# Tuning a minibinder against Paracoccus signal peptidase I

The target is signal peptidase I from Paracoccus.

Target sequence: MLSRRMAGMLALALMPGLGVPGGGAALAQGLCICPLCALGQEKMYRQGSEAMAPGLRAGTCLRVRLGAKGAVPGAVISYQTDAGTDHLMRVVATAGQRIAVMAGVPVIDGVAARQEPLADVEMPAKDAGSVAGCDGAGPCAIARFRETLPGGASYEVLDAGPGSMTDDMAEVTVPAGHVFVMGDHRDNAMDSRIGPELGGPGMVPLARVVGAMIVAPAPAP

Starting binder: MTEEEREEERRKLFKEVKKELIEHIGKVYGKSADELSREEIRAFIQNPKNQPILKQKFARFEEIEE

Folding the sequences together gives this model.
Amino acid sequence: MLSRRMAGMLALALMPGLGVPGGGAALAQGLCICPLCALGQEKMYRQGSEAMAPGLRAGTCLRVRLGAKGAVPGAVISYQTDAGTDHLMRVVATAGQRIAVMAGVPVIDGVAARQEPLADVEMPAKDAGSVAGCDGAGPCAIARFRETLPGGASYEVLDAGPGSMTDDMAEVTVPAGHVFVMGDHRDNAMDSRIGPELGGPGMVPLARVVGAMIVAPAPAP
Amino acid sequence: MTEEEREEERRKLFKEVKKELIEHIGKVYGKSADELSREEIRAFIQNPKNQPILKQKFARFEEIEE
């Protein structure tokens, strides 16, 4: 009815003064502020490694909603290792699904995840993963892809090329009460492709899941 | 069958499935299996036209789970 220019000051005074009390909760996405952590519903993490690059770089703050309910294909979860530390990884397959890896591509129930090429990412050699052609002489270019699971979940991954021992994994069925997780930096992650006998987590029990990452809305351009 | 024996059967079947798939890809590209790169195998897997072949080969694992 009255515009800001035409209404004068009354309309302006009403809009700012009726904001949400504790608006930090509505703005906590993407910030290192977690009001709901005090209420026991969320937990905050600071990513400590590049295992979830490119989307979650070292030093990135994120929040999880406690509980295993959000541990669905495509979700990033936190789970507690046997050492008592929490790791952040992406769920790629859930109970009852069959998962294999061929030439670095997840194959789920016989359906390959789609990996569409994107522009490479440059990383220091120490963060590039243990693959040939990146041996400590300055920045390394690492191939980046948009990976889309058969169920439609989509996210970005890094693949440092051939020579990774994790390029191939025999098909297994995800057991009841478990999920299969992968790091997004496919050649710099200790994830479900690596069994406990080699120091990896293998299948992650839902009982070990601390929470699932709260996905913020995409920022405006 | 123990879980350890089942895992070994999965590994054997995966080698067999991978060998058959790589030989098939070789026929498609006019190359022997030895001549295929990881990237050529990846390109085949990424082509949607090849999903039925992939699904057929991987269906064999269902029998191990019983």
């Amino acid at each position: 009815m009255l515009s800001r220019r035409m209404a004068g000051m009354l309309a302006l005074a009403l809009m700012p003064g009726l904001g949400v009390p504790g608006g930090g909760a509505a703005l906590a996405q993407g910030l290192c502020i977690c009001p709901l952590c005090a209420l026991g519903q969320e937990k905050m993490y600071r990513q400590g490694s590049e295992a979830m690059a490119p989307g979650l770089r070292a030093g990135t703050c994120l929040r999880v909603r406690l509980g295993a309910k959000g541990a669905v294909p495509g979700a990033v979860i936190s789970y507690q290792t046997d050492a008592g530390t929490d790791h952040l990884m992406r769920v790629v397959a859930t109970a009852g699904q069959r998962i294999a890896v061929m030439a670095g591509v997840p194959v789920i129930d016989g359906v390959a995840a789609r990996q569409e090429p994107l522009a490479d990412v440059e990383m220091p050699a120490k963060d590039a993963g243990s693959v040939a052609g990146c041996d400590g002489a300055g920045p390394c270019a690492i191939a980046r892809f948009r990976e889309t699971l058969p169920g439609g979940a989509s996210y970005e991954v890094l693949d440092a090329g051939p020579g990774s021992m994790t390029d191939d994994m025999a098909e297994v069925t995800v057991p009841a009460g478990h999920v299969f997780v992968m790091g997004d930096h496919r050649d710099n992650a200790m994830d479900s492709r690596i069994g406990p006998e080699l120091g990896g987590p293998g299948m992650v029990p839902l009982a070990r899941v601390v929470g699932a990452m709260i996905v913020a809305p995409a920022p405006a351009p | 069958m123990t879980e350890e024996e089942r895992e070994e059967e999965r590994r054997k079947l995966f080698k067999e499935v991978k060998k058959e798939l790589i030989e098939h890809i070789g026929k498609v590209y006019g190359k022997s299996a030895d001549e295929l790169s990881r990237e050529e195998i990846r390109a085949f897997i990424q082509n949607p036209k090849n999903q039925p072949i992939l699904k057929q080969k991987f269906a064999r694992f269902e029998e191990i789970e019983e």

All structures and binding outcomes here are computational predictions, and none has been measured.

1. With K18M+E65T, predicted affinity decreases sharply. In the starting binder, Lys18 on helix 1 rests against target Met102 and forms a salt bridge with target Asp168, while Glu65 on helix 3 only grazes the target. The mutant cannot be placed reliably, so its contacts are unknown. Losing the lysine's charge is a plausible cause, though neither swap is tested alone.

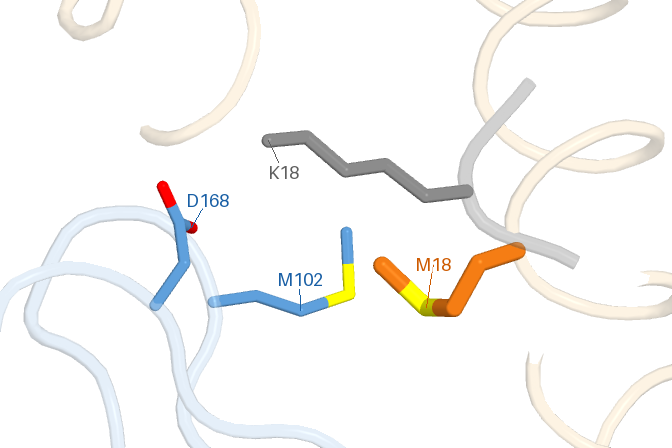
K18M beside target Met102 and Asp168, with the old side chain in gray, the new one in orange and target residues in blue. Each close-up shows one of several predicted models, with close polar atoms joined by dashes; the text counts only contacts that most of the models share.

2. R42K+Q46S, also made from the starting binder, makes the modelled interaction much stronger. On helix 2, Lys42 keeps the arginine's contacts with target Val105, Phe145 and Gln115 and adds a salt bridge to target Asp159. The smaller Ser46 gives up a hydrogen bond to the backbone of target Ala113 but settles against Val105. The new charge pair may drive the gain, although the serine could contribute too. This mutant becomes the current lead.

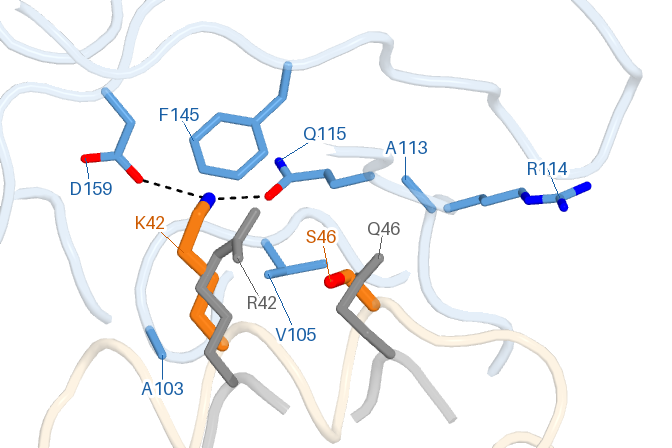
R42K+Q46S with target Val105, Ala113, Gln115, Phe145 and Asp159.

3. I45F+S46L is strongly disfavored by the calculation. Binder Ile45 sits on the hydrophobic target pair Met102 and Val105; phenylalanine keeps Met102 but trades Val105 for Val107 and Ala112. Binder Leu46 loses the serine's backbone hydrogen bond with target Gln115. The added bulk on helix 2 may disturb the neighboring helix too, since binder Pro48 parts from target Arg114.

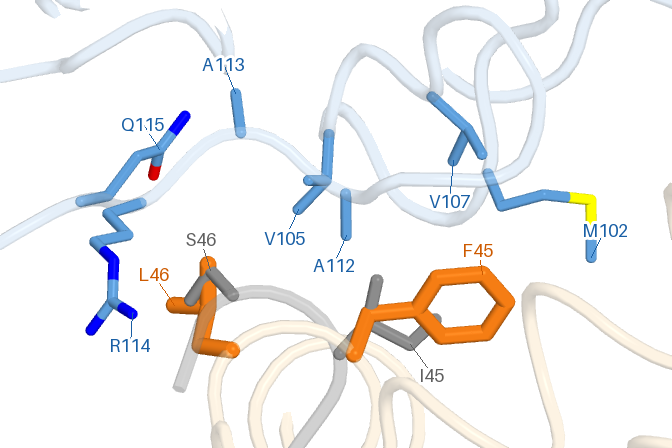
I45F+S46L among target Met102, Val105, Val107, Ala112 and Gln115.

4. S46K+E62R is predicted to be highly deleterious. In the current lead, Ser46 lies against target Val105 and Gln115, and Glu62 on helix 3 brushes target Arg98. No dependable binding mode emerges for the mutant. Both swaps put positive charge near a target arginine, Arg114 and Arg98 respectively, so repulsion is a reasonable guess.

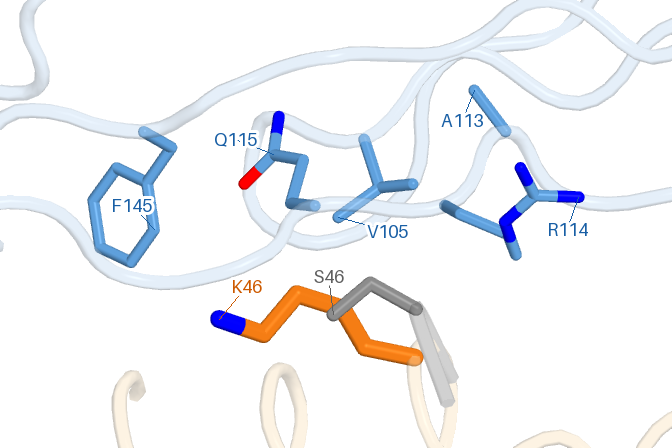
S46K near target Val105, Arg114 and Gln115.

5. The modelled interaction gets much weaker with F14Q+E65D. Binder Phe14, on helix 1, covers a nonpolar patch of target Ala100, Met102, Met169 and Ala170. Glutamine keeps only Ala170 of these and hydrogen-bonds to the backbone of target Glu171. Binder Asp65 gains a salt bridge to target Arg98 but drops a hydrogen bond to Thr173. Uncovering the hydrophobic patch seems the likelier cost.

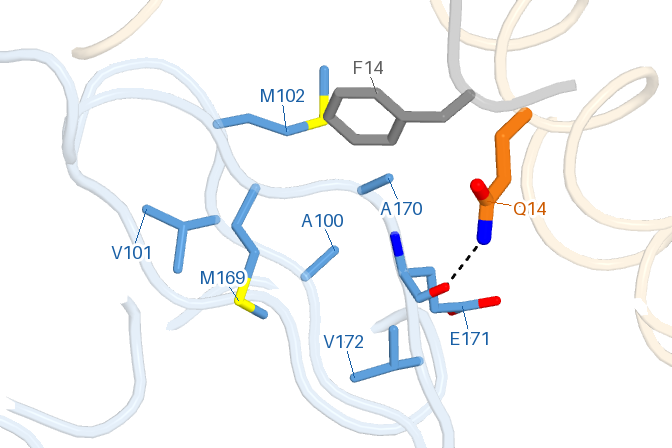
F14Q with target Ala100, Met102, Met169, Ala170 and Glu171.

6. Predicted affinity increases with Q51D. On helix 3, the binder's glutamine hydrogen-bonds to the backbone of target Gly110 and Ala112 and touches Val111. Aspartate exchanges these for a salt bridge with target Arg114, which suggests that a short acidic side chain suits this spot, though contacts shift elsewhere as well. The swap joins the current lead.

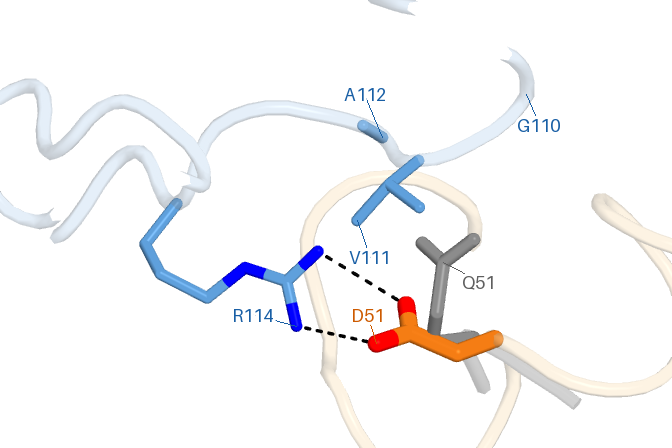
Q51D beside target Gly110, Val111, Ala112 and Arg114.

7. R38Q+S46I is computed to be unfavorable. Binder Arg38, on helix 2, forms salt bridges with target Asp159 and Asp167. Neutral glutamine manages a hydrogen bond to Asp167 but lets go of Asp159. Binder Ile46 picks up packing against target Val105 and Gln115, which apparently fails to make up for the lost charge pairs and may carry a cost of its own.

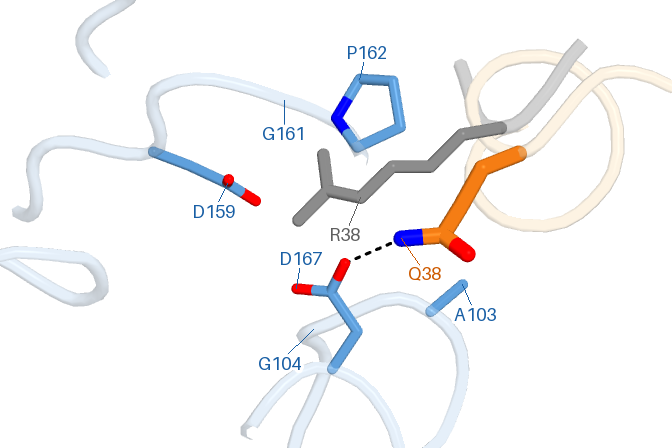
R38Q with target Ala103, Asp159, Pro162 and Asp167.

8. R11E+D51E is predicted to be neutral. Binder position 11, on helix 1, only skims target Ala170 with either side chain. The longer Glu51 loses the salt bridge to target Arg114 and leans on Val111 instead, while binder Ser46 regains target Val105. These changes may roughly cancel, and neither swap is kept.

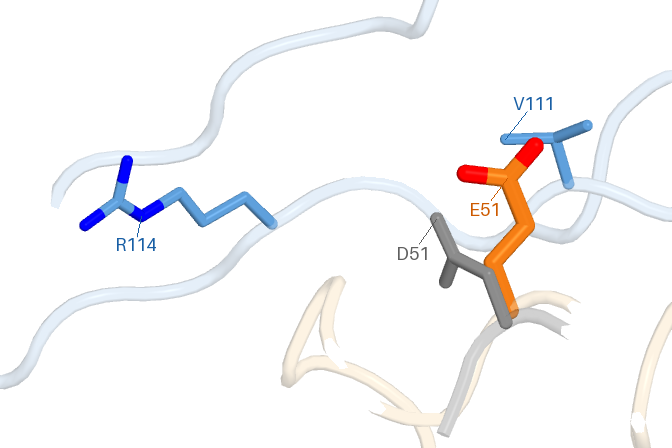
D51E near target Val111 and Arg114.

9. R38K+D51Q leaves predicted affinity about the same. Binder Lys38 preserves the salt bridges to target Asp159 and Asp167 and adds a hydrogen bond to the backbone of Ala160. Binder Gln51 returns to its earlier contacts. Since aspartate was favored there in mutant 6, the lysine may be offsetting the reversal. The current lead stays as it is.

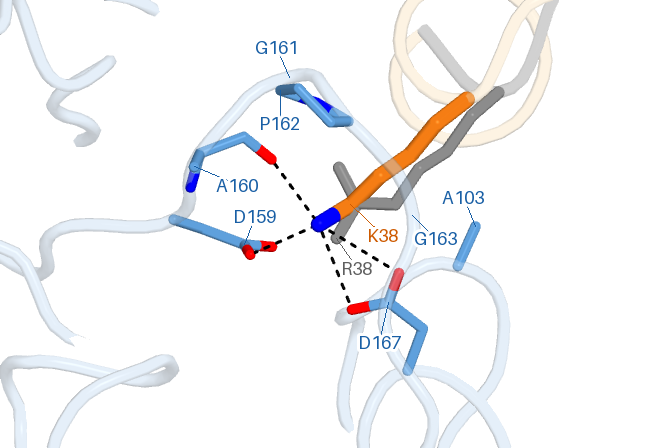
R38K beside target Asp159, Ala160 and Asp167.

10. R38Y+E39Y is favored by the calculation. Binder Tyr38 replaces the arginine's salt bridges with hydrogen bonds to target Asp159 and Asp167, bonds to the backbone of Ala103 and lies against Gly161 and Pro162. Next door, binder Glu39 hardly reaches the target, whereas Tyr39 contacts target Ala143 and Phe145 and hydrogen-bonds to the backbone of Asp159 and Gly161. A ring tipped with a hydroxyl seems well matched to this partly polar surface, though either tyrosine could account for the gain. Both are carried forward.

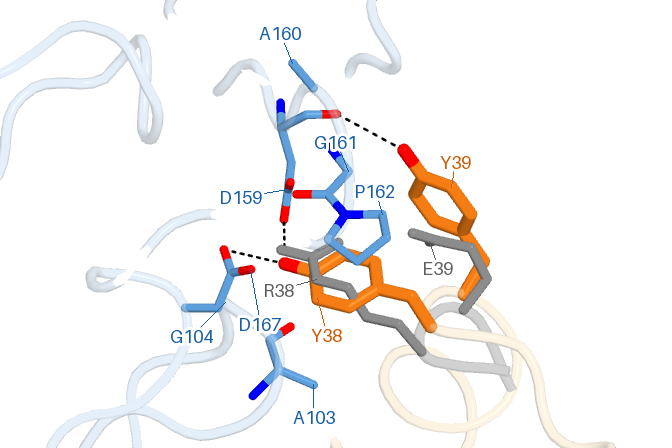
R38Y+E39Y with target Ala103, Asp159, Gly161, Pro162 and Asp167.

11. With K18Y+E35D, the modelled interaction gets weaker. Binder Tyr18 still touches target Met102 and Asp168, but a hydrogen bond replaces the salt bridge to Asp168, and binder Phe14 and Tyr39 each lose some contact. Position 35, in a binder loop, has no lasting target contact before or after. Together with mutant 1, this suggests that the positive charge at position 18 matters.

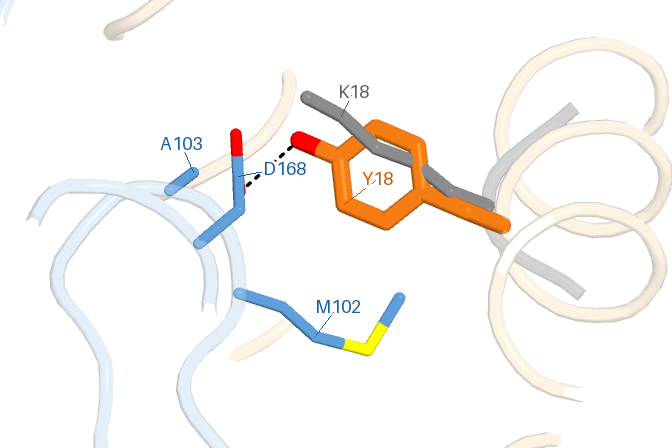
K18Y near target Met102, Ala103 and Asp168.

12. P48L+L54F is computed to be very unfavorable. On binder helix 3, Pro48 rests on target Arg114, and Leu54 lightly touches target Gly110 and Ala112. The mutant's position on the target is too uncertain to read contacts from. Removing the proline might alter the start of the helix, or the phenylalanine might crowd its neighbors.

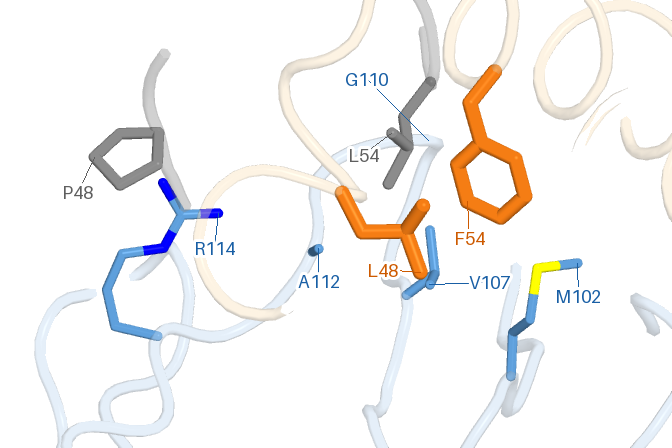
P48L+L54F laid onto the current lead's pose, with target Gly110, Ala112 and Arg114.

13. The calculation is essentially indifferent to R10K+V28A, both on helix 1. Binder Arg10 hydrogen-bonds to the backbone of target Glu171, while lysine makes only glancing contact there, so that bond looks dispensable. Binder position 28 does not steadily engage the target as either residue. Neither swap is adopted.

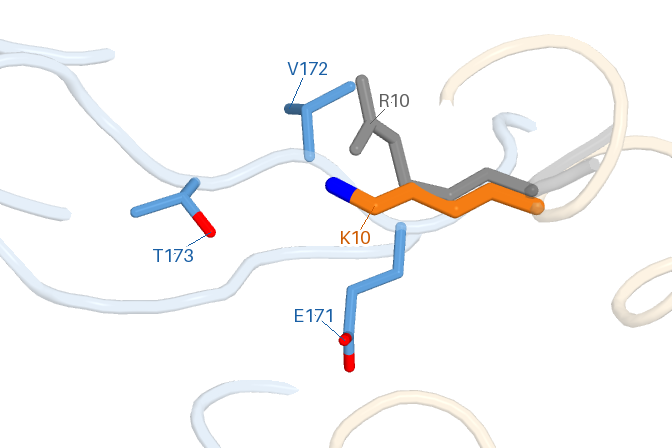
R10K beside target Glu171, Val172 and Thr173.

14. I25T brings a large decrease in predicted affinity. Binder Ile25, on helix 1, has no consistent target contact, and the mutant yields no trustworthy complex, so contacts do not explain the result. The isoleucine may help hold the binder's helices together, a job a smaller, polar threonine would do poorly.

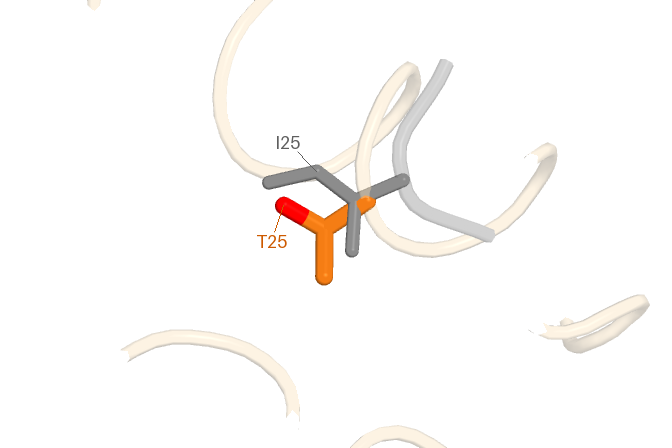
I25T laid onto the current lead's pose, with no target residue close enough to draw.

15. L21W+K42V is predicted to be strongly deleterious. On binder helix 1, Trp21 meets target Met102 just as leucine does. Binder Val42 keeps only target Val105, losing the salt bridge to Asp159, the hydrogen bonds to Gln115 and Ala103 and the contact with Phe145. Those losses make the valine the main suspect, although the bulky tryptophan may share the blame.

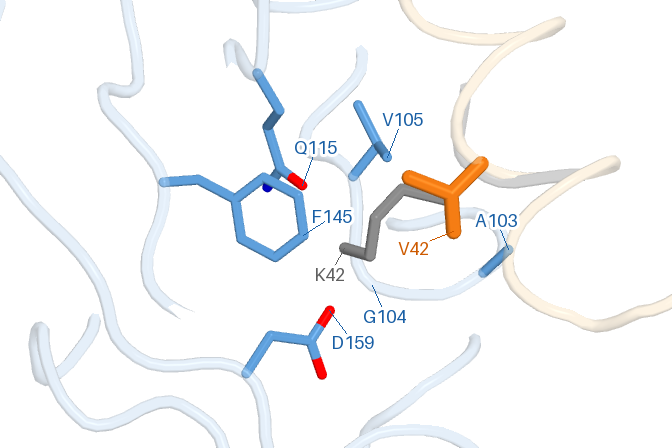
K42V with target Ala103, Val105, Gln115, Phe145 and Asp159.

The best design overall is mutant 10, which carries R38Y+E39Y+R42K+Q46S+Q51D and has a much stronger modelled interaction than the starting binder.

Final binder: MTEEEREEERRKLFKEVKKELIEHIGKVYGKSADELSYYEIKAFISNPKNDPILKQKFARFEEIEE

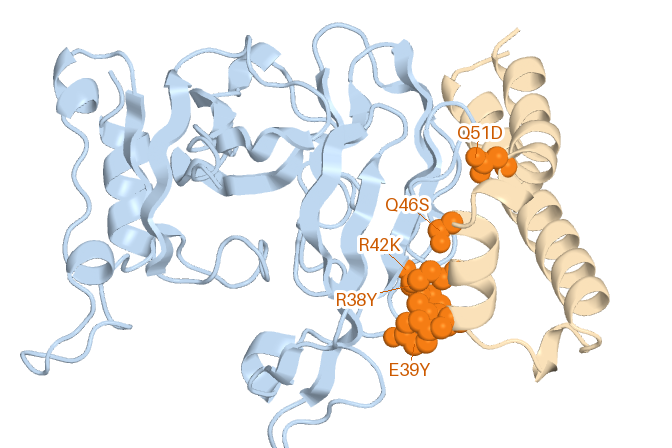
The final complex, with the target in pale blue, the binder in pale orange and the side chains that differ from the start as orange spheres.

Against this target, the predictions favor a hydrophobic center ringed by well-matched polar groups. Binder Phe14, Leu21, Ile45 and Phe58 gather around target Met102. Around them, the favored side chains are lysine at 18 for target Asp168, lysine at 42 for target Asp159, and tyrosines at 38 and 39 for the target surface around Phe145, Asp159 and Asp167. Aspartate at 51 is computed to help, probably by pairing with target Arg114, although two double mutants give it up at no net cost. A small serine appears to suit position 46, while positions 10, 11 and 28 seem tolerant.

The calculations disfavor mutants that make position 14 polar, remove the charge at 18 or 42, enlarge 45 and 46, place positive charges near target Arg98 and Arg114, or replace Pro48 and Leu54 together. These warnings come from paired swaps, so the blame on any one position is an inference. The single swap I25T adds that a hydrophobic binder residue can be worth keeping even when it makes no steady contact with the target.